# Fitting a nanobody to a HicB family antitoxin

The site on this HicB family antitoxin poses a mixed chemical problem. Aromatic and aliphatic side chains from a strand and a helix lie among glutamates and aspartates, so a binder must cover nonpolar surface while accommodating charges that are costly to remove from water.

Target sequence: MNVKHYTYRVSWSPEDQEHIGLCAELPSLSWLASDPAQALAGIMQVVAEAVQDMQRNGEVVPSPIADKQYSGQFRVRVPPLVHRKLAIAAAEQGVSMNRFVSAKLAG

Starting nanobody sequence: DVQLQASGGGSVQAGGSLRLSCVASQNIFIGNLFGWYRQVPGSQRERVALIQLKIKKYAGSVEGRFTISRDNAKNSIYLQMNNLKPEDSAVYYCRAKIGGGYWGQGTQVTVSS

Structure prediction before any mutation:
Amino acid sequence: MNVKHYTYRVSWSPEDQEHIGLCAELPSLSWLASDPAQALAGIMQVVAEAVQDMQRNGEVVPSPIADKQYSGQFRVRVPPLVHRKLAIAAAEQGVSMNRFVSAKLAG
Amino acid sequence: DVQLQASGGGSVQAGGSLRLSCVASQNIFIGNLFGWYRQVPGSQRERVALIQLKIKKYAGSVEGRFTISRDNAKNSIYLQMNNLKPEDSAVYYCRAKIGGGYWGQGTQVTVSS
Repeated sequence: MNVKHYTYRVSWSPEDQEHIGLCAELPSLSWLASDPAQALAGIMQVVAEAVQDMQRNGEVVPSPIADKQYSGQFRVRVPPLVHRKLAIAAAEQGVSMNRFVSAKLAG
Repeated sequence: DVQLQASGGGSVQAGGSLRLSCVASQNIFIGNLFGWYRQVPGSQRERVALIQLKIKKYAGSVEGRFTISRDNAKNSIYLQMNNLKPEDSAVYYCRAKIGGGYWGQGTQVTVSS
């Protein structure tokens, strides 16, 4: 498992008054440091240790999101009122539901 | 919600030792991030120690004197404080990041010269 392919994020945390390092594939893990580079190095070290521990215990290690292939097809459940609003909006613009929703998701 | 209960504070002479304990209201795991902080009135809280998995970090002012540890079976985080100095006098707080961030109630440590 290549943990260097994991998605890391470093940001300022007003709550902690430090930089926080996070990993999308292991969202329960974080690390705090006064310097953003140290926050990144720390979360990568914590993640590497966590993956080694999971492997020793026979636990399933998440695959890097960056290494996955996505078909672009997925299913979501929305409230019936939201479904109706999308259908009406797509009809008003003269496009399919797929085209309308895709444009909304792309922002 | 996670509740954290810190205890073990008290008065001690310089050079003495204290052990702080922090008990969580739900199971804690090796992967959770825990810290000990301290605050002197009129100042910002200072992070003293941080632990996640086998990784530990200390403030420079306490390195070599303080040790953070975790006992998952007791849902507890500890701070062993040795060779205490008057400048270590503060209210000590534990903090857990278990999904969200949670603070314990403080415990007073007073070190007399």

Residues are numbered sequentially along each chain, not by an antibody scheme. All structures and outcomes here were computed, and none was measured.

In the starting model, binder L33 in CDR1 and L50 in CDR2 rested against target W31 and L32. Other CDR2 residues reached the target helix around V46 and E49, while binder R47, R95 and K97 formed salt bridges with the target's acidic patch of E15, D16 and E18.

## Round 1: positions 34 and 53

Changing F to M at position 34 and L to F at position 53 left predicted affinity about the same. Neither residue at 34 made a lasting target contact. Binder F53 kept the leucine's contacts with target V46, E49 and A50 and added L29, while binder K97 and G101 gained polar contacts with target E15. These additions brought no net benefit, and the starting design was retained.

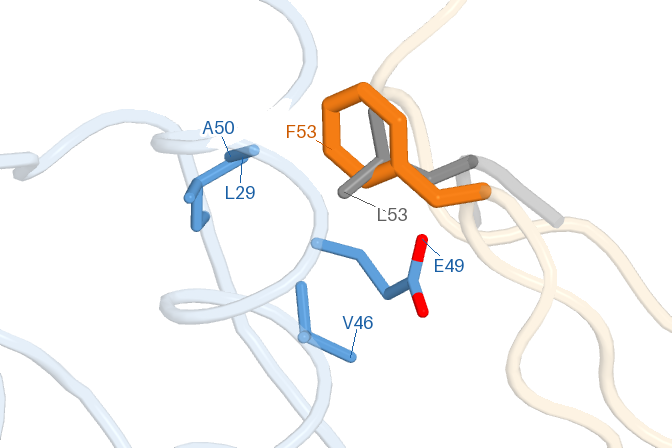
L to F at position 53, with the old side chain gray, the new one orange, and target L29, V46, E49 and A50 blue. Dashes in these pictures mark polar contacts in a single prediction; the text counts only contacts that most of the models share.

## Round 2: position 98

The mutation I to T at position 98 was predicted to strengthen binding. Neither side chain steadily touched the target, but target E15 gained a salt bridge from binder K97 and a hydrogen bond from the backbone of binder G101. Threonine may have influenced the shape of CDR3, although the same contacts appeared without benefit in round 1 and cannot alone explain the gain. T98 was carried forward.

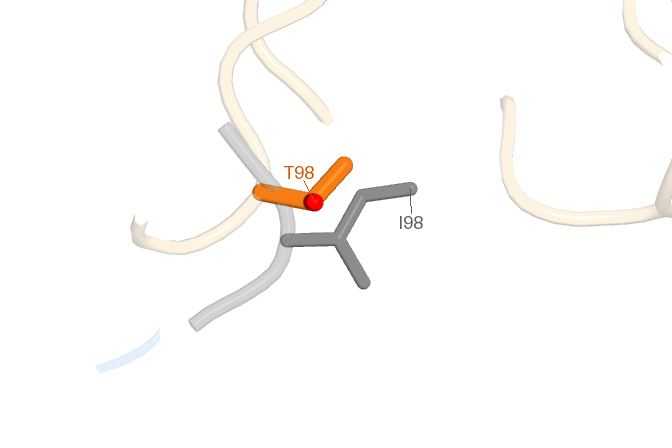
I to T at position 98, with no target residue near enough to draw.

## Round 3: position 50

With L to I at position 50, predicted affinity fell. Leucine had lain against target W31 and L32, whereas the mutant could not be placed reliably on the target. Isoleucine branches closer to the backbone, so shape may have mattered here as well as hydrophobicity. L50 stayed.

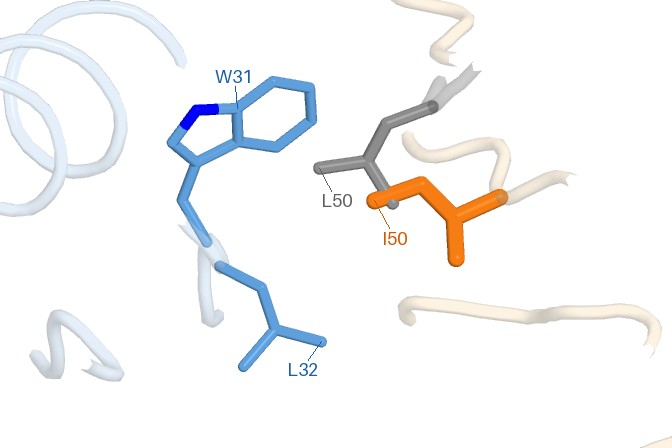
L to I at position 50, beside target W31 and L32.

## Round 4: positions 50 and 53

Combining L to V at position 50 with L to Y at position 53 was computed to be unfavorable. Binder L50 had covered target W31 and L32, and L53 had met target V46, E49 and A50; the new arrangement was uncertain. Valine shares isoleucine's early branching, which fits round 3, but its effect could not be separated from the tyrosine's. Neither mutation was kept.

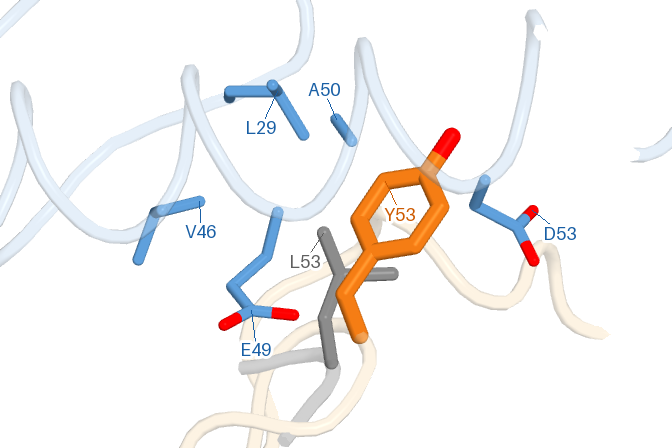
L to Y at position 53, with target L29, V46, E49, A50 and D53.

## Round 5: position 52

Predicted affinity rose with Q to A at position 52. Glutamine had touched target L29, W31 and V46 and hydrogen-bonded to the backbone of S30. Alanine kept only the contacts with W31 and V46. A methyl group plausibly suited this nonpolar spot better than a longer polar side chain, whose hydrogen bond may not have repaid the cost of burial. A52 joined T98 in the best design so far.

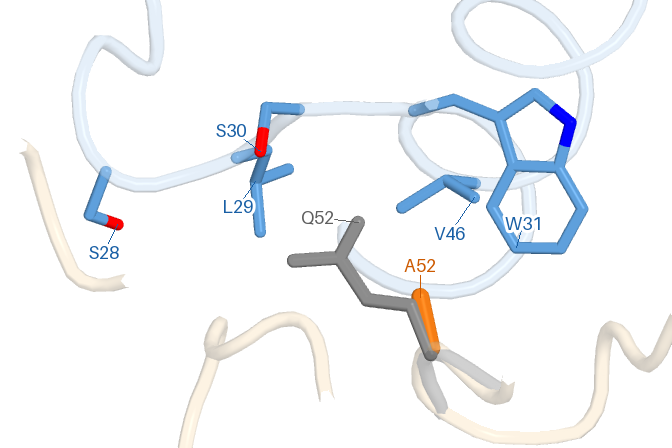
Q to A at position 52, among target S28, L29, S30, W31 and V46.

## Round 6: position 97

Changing K to L at position 97 was predicted to weaken binding greatly. Lysine had formed salt bridges with target E15 and D16 and leaned against I20. The mutant had no dependable binding geometry, but removing a positive charge beside carboxylates was a likely cause of the loss. K97 was retained.

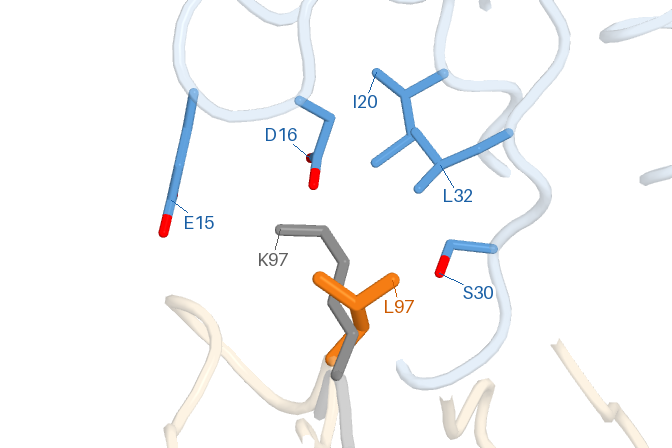
K to L at position 97, with target E15, D16 and I20.

## Round 7: positions 55 and 57

Together, I to R at position 55 and K to M at position 57 gave much lower predicted affinity. Binder R55 kept the contacts with target W31, Q45 and V46, reached G42 and hydrogen-bonded to Q45. Binder M57 stayed on target W31 but lacked the lysine's hydrogen bond to Q38. Elsewhere, binder K54 lost its packing and salt bridge with target E49, and binder G101 its hydrogen bond to target E15.

Placing a charged group on largely nonpolar surface may have been costly, though neither mutation was tested alone. The pair was discarded.

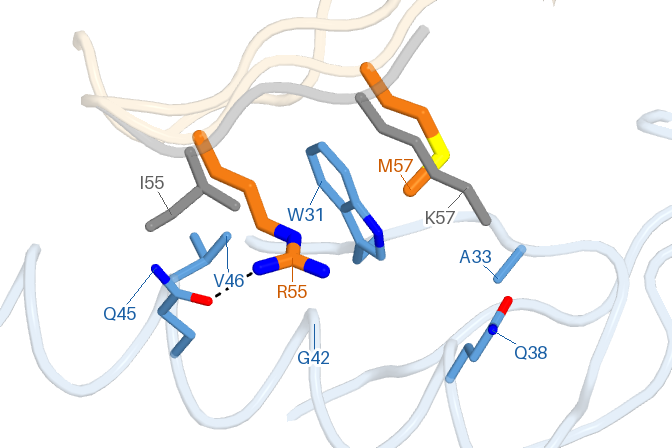
I to R at position 55 and K to M at position 57, with target W31, Q38, G42, Q45 and V46.

## Round 8: position 52

Predicted affinity was lower after A to V at position 52. Valine touched target W31 and V46 as alanine had, but binder L50 lost contact with target L32. Taken with round 5, this suggested limited room, with larger side chains disturbing the surrounding fit. A52 remained.

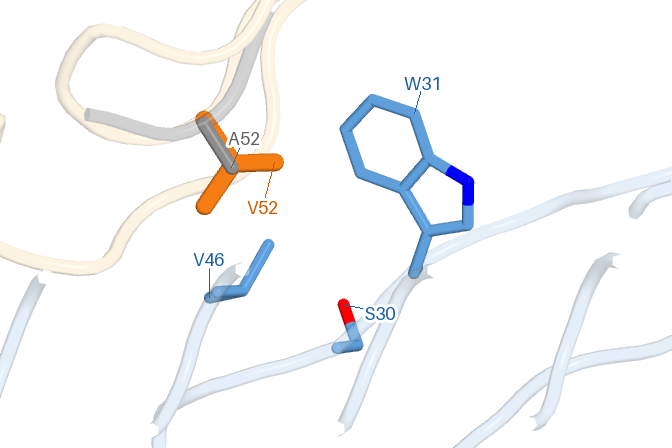
A to V at position 52, next to target S30, W31 and V46.

## Round 9: position 33

The mutation L to F at position 33 was computed to be strongly unfavorable. Leucine had nestled against target W31 and L32, and with phenylalanine the model settled on no trustworthy complex. The rigid ring may have been too bulky for that space, and L33 was kept.

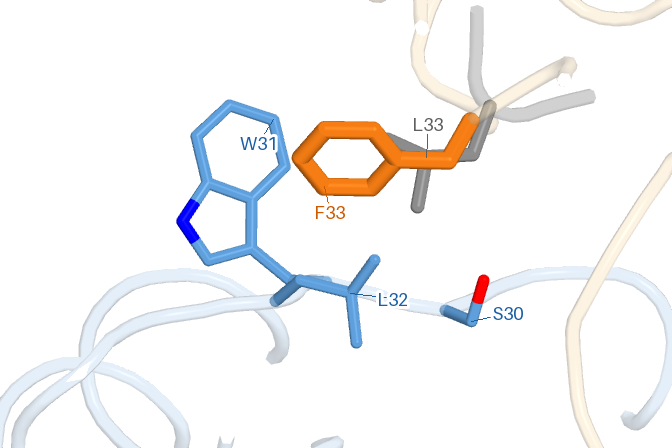
L to F at position 33, beside target S30, W31 and L32.

## Round 10: positions 55 and 57

Together, I to L at position 55 and K to S at position 57 gave higher predicted affinity. Binder L55 added target G42 to the existing contacts with W31, Q45 and V46. Binder S57 still touched target W31, without the hydrogen bond to Q38. In CDR1, binder F29 now met target L29 and A50, and binder N32 hydrogen-bonded to the backbone of target S28.

Salt bridges from binder K54 to target E49 and from binder K97 to target E15 disappeared, as did a close approach of K54 to the like-charged target R56. Broader packing may have outweighed the polar losses, but neither mutation could be credited alone. Both were carried forward.

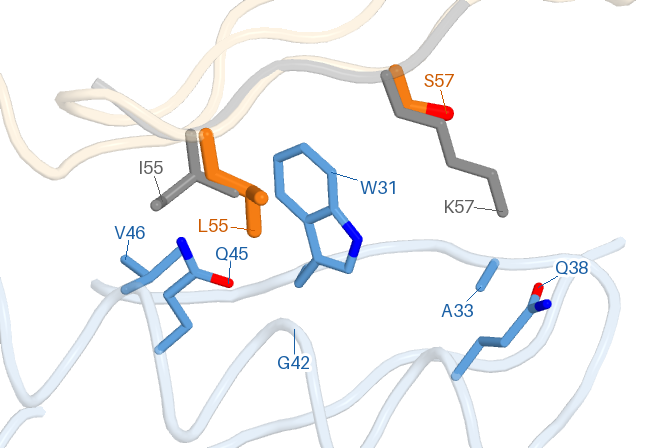
I to L at position 55 and K to S at position 57, with target W31, Q38, G42, Q45 and V46.

## Round 11: position 99

With G to F at position 99, predicted affinity fell. Glycine had grazed target P27 and S28, and phenylalanine found no consistent partner. Binder L33, L53 and K97 gained contacts with target S30, V46 and E15, respectively, but binder F29 and N32 lost those acquired in round 10. The added bulk may have shifted the nanobody at CDR1's expense. G99 stayed.

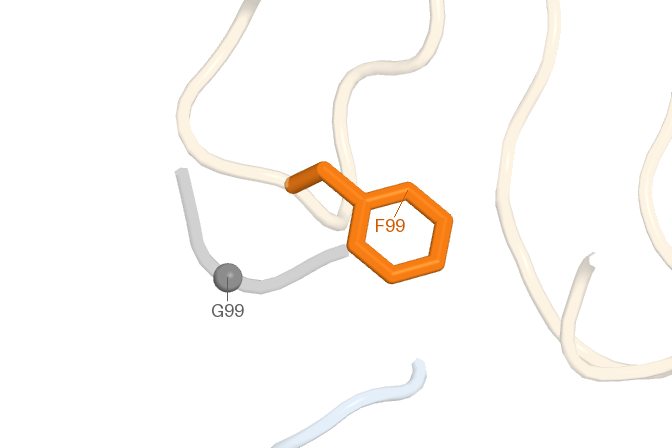
G to F at position 99, with the old binder overlaid on the new pose and no target residue near enough to draw.

## Round 12: position 56

Changing K to T at position 56 had little effect on predicted affinity. Both residues only brushed target W31, consistent with a peripheral position. The best design so far was unchanged.

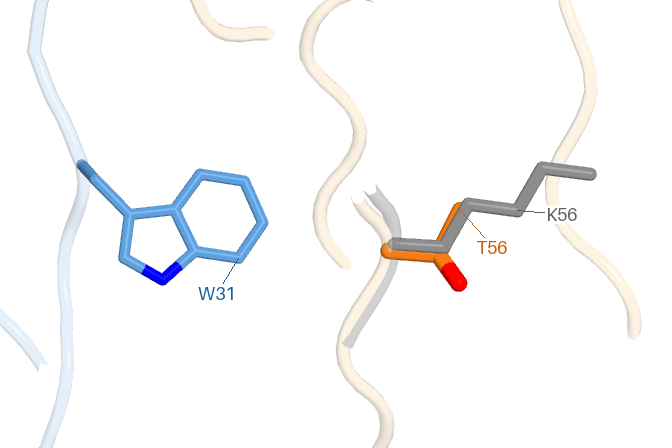
K to T at position 56, near target W31.

## Round 13: position 97

Tried again, now alongside L55 and S57, K to L at position 97 made predicted affinity fall sharply. The salt bridge to target D16 gave way to glancing contact with D16 and L32, and binder F29 and N32 lost their round 10 contacts. Lysine may therefore have helped position the wider interface, and it was kept.

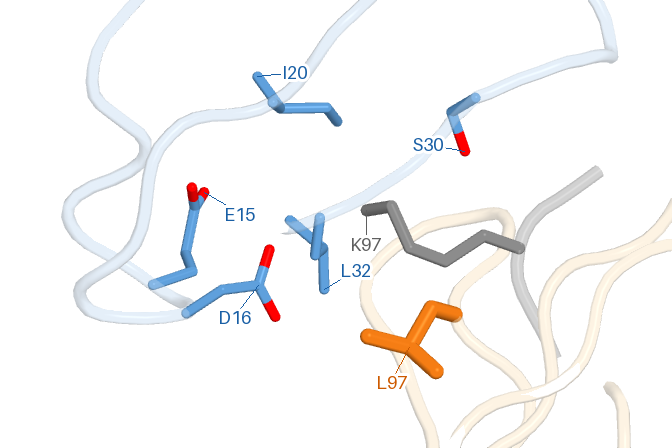
K to L at position 97, with target E15, D16, I20 and L32.

## Round 14: position 101

The mutation G to D at position 101 was computed to be roughly neutral. Glycine had no persistent contact at this stage, whereas aspartate brought a negative charge near target E15. Salt bridges from binder R95 to target E15 and from binder K97 to target D16 were lost. The contacts did not explain this tolerance, which cautioned against attributing the value of K97 solely to its salt bridge. G101 remained.

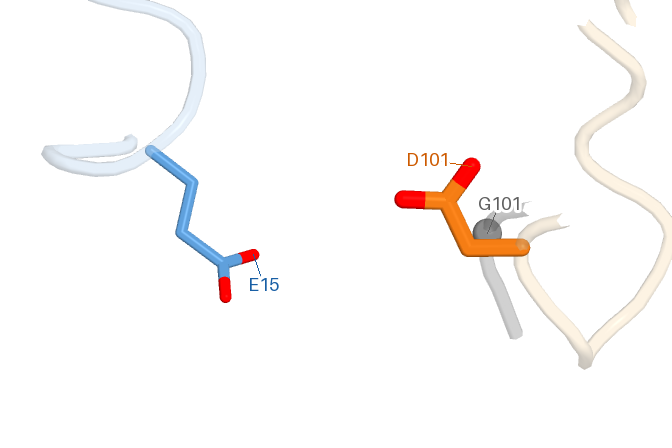
G to D at position 101, near target E15.

## Round 15: positions 54 and 56

Predicted affinity held about level with K to S at position 54 and K to T at position 56. Binder S54 preserved the backbone hydrogen bond to target E49 and replaced the lysine's packing with a side-chain hydrogen bond, apparently an even trade. Binder residue 56 still skimmed target W31, and binder L53 regained target V46. Neither mutation was adopted.

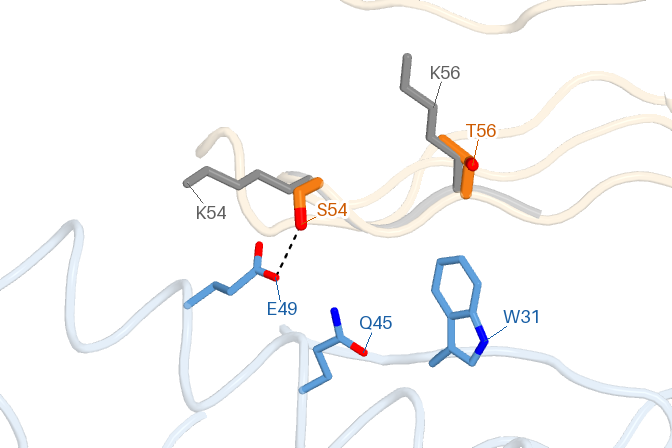
K to S at position 54 and K to T at position 56, with target W31, Q45 and E49.

## Round 16: positions 30 and 54

Pairing I to S at position 30 with K to S at position 54 left predicted affinity essentially unchanged. Binder I30 had made only marginal contact with target D53, and S30 made none that lasted. Binder S54 again exchanged packing on target E49 for a hydrogen bond, suggesting that lysine was dispensable here. This pair was also set aside.

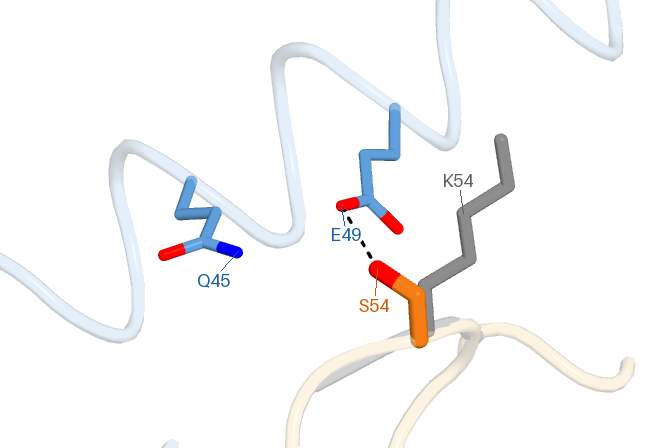
K to S at position 54, beside target Q45 and E49.

## The final design and what the target favors

The best design overall came from round 10, and its predicted affinity was far higher than that of the start. It carried Q to A at position 52, I to L at position 55, K to S at position 57 and I to T at position 98, and its interface was modelled with confidence.

Final sequence: DVQLQASGGGSVQAGGSLRLSCVASQNIFIGNLFGWYRQVPGSQRERVALIALKLKSYAGSVEGRFTISRDNAKNSIYLQMNNLKPEDSAVYYCRAKTGGGYWGQGTQVTVSS

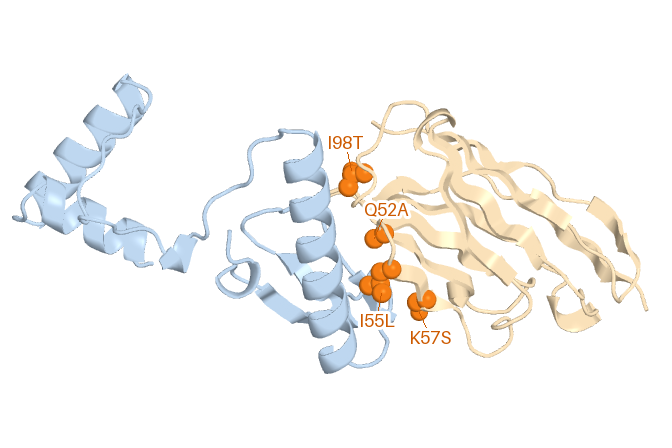
The final complex, with the target pale blue, the binder pale orange and side chains that differ from the start as orange spheres.

The predictions favor a closely fitted nonpolar core over target W31, L32 and V46, with leucines at binder positions 33 and 50, a small alanine at 52, and L55 paired with S57. Around it, binder F29 and L53 extend the packing, while N32 and the backbone of residue 54 supply hydrogen bonds. Facing the acidic patch, the predictions favor lysine at binder position 97, with threonine beside it at 98. Binder R47 and R95 also pair with that patch, though neither was varied.

Binder positions 30, 34, 54, 56 and 101 tolerated the substitutions tried, and 53 accepted phenylalanine. The predictions argue against early branching at 50, extra bulk at 33, 52 or 99, the combination of R55 and M57, and a nonpolar replacement such as leucine for K97.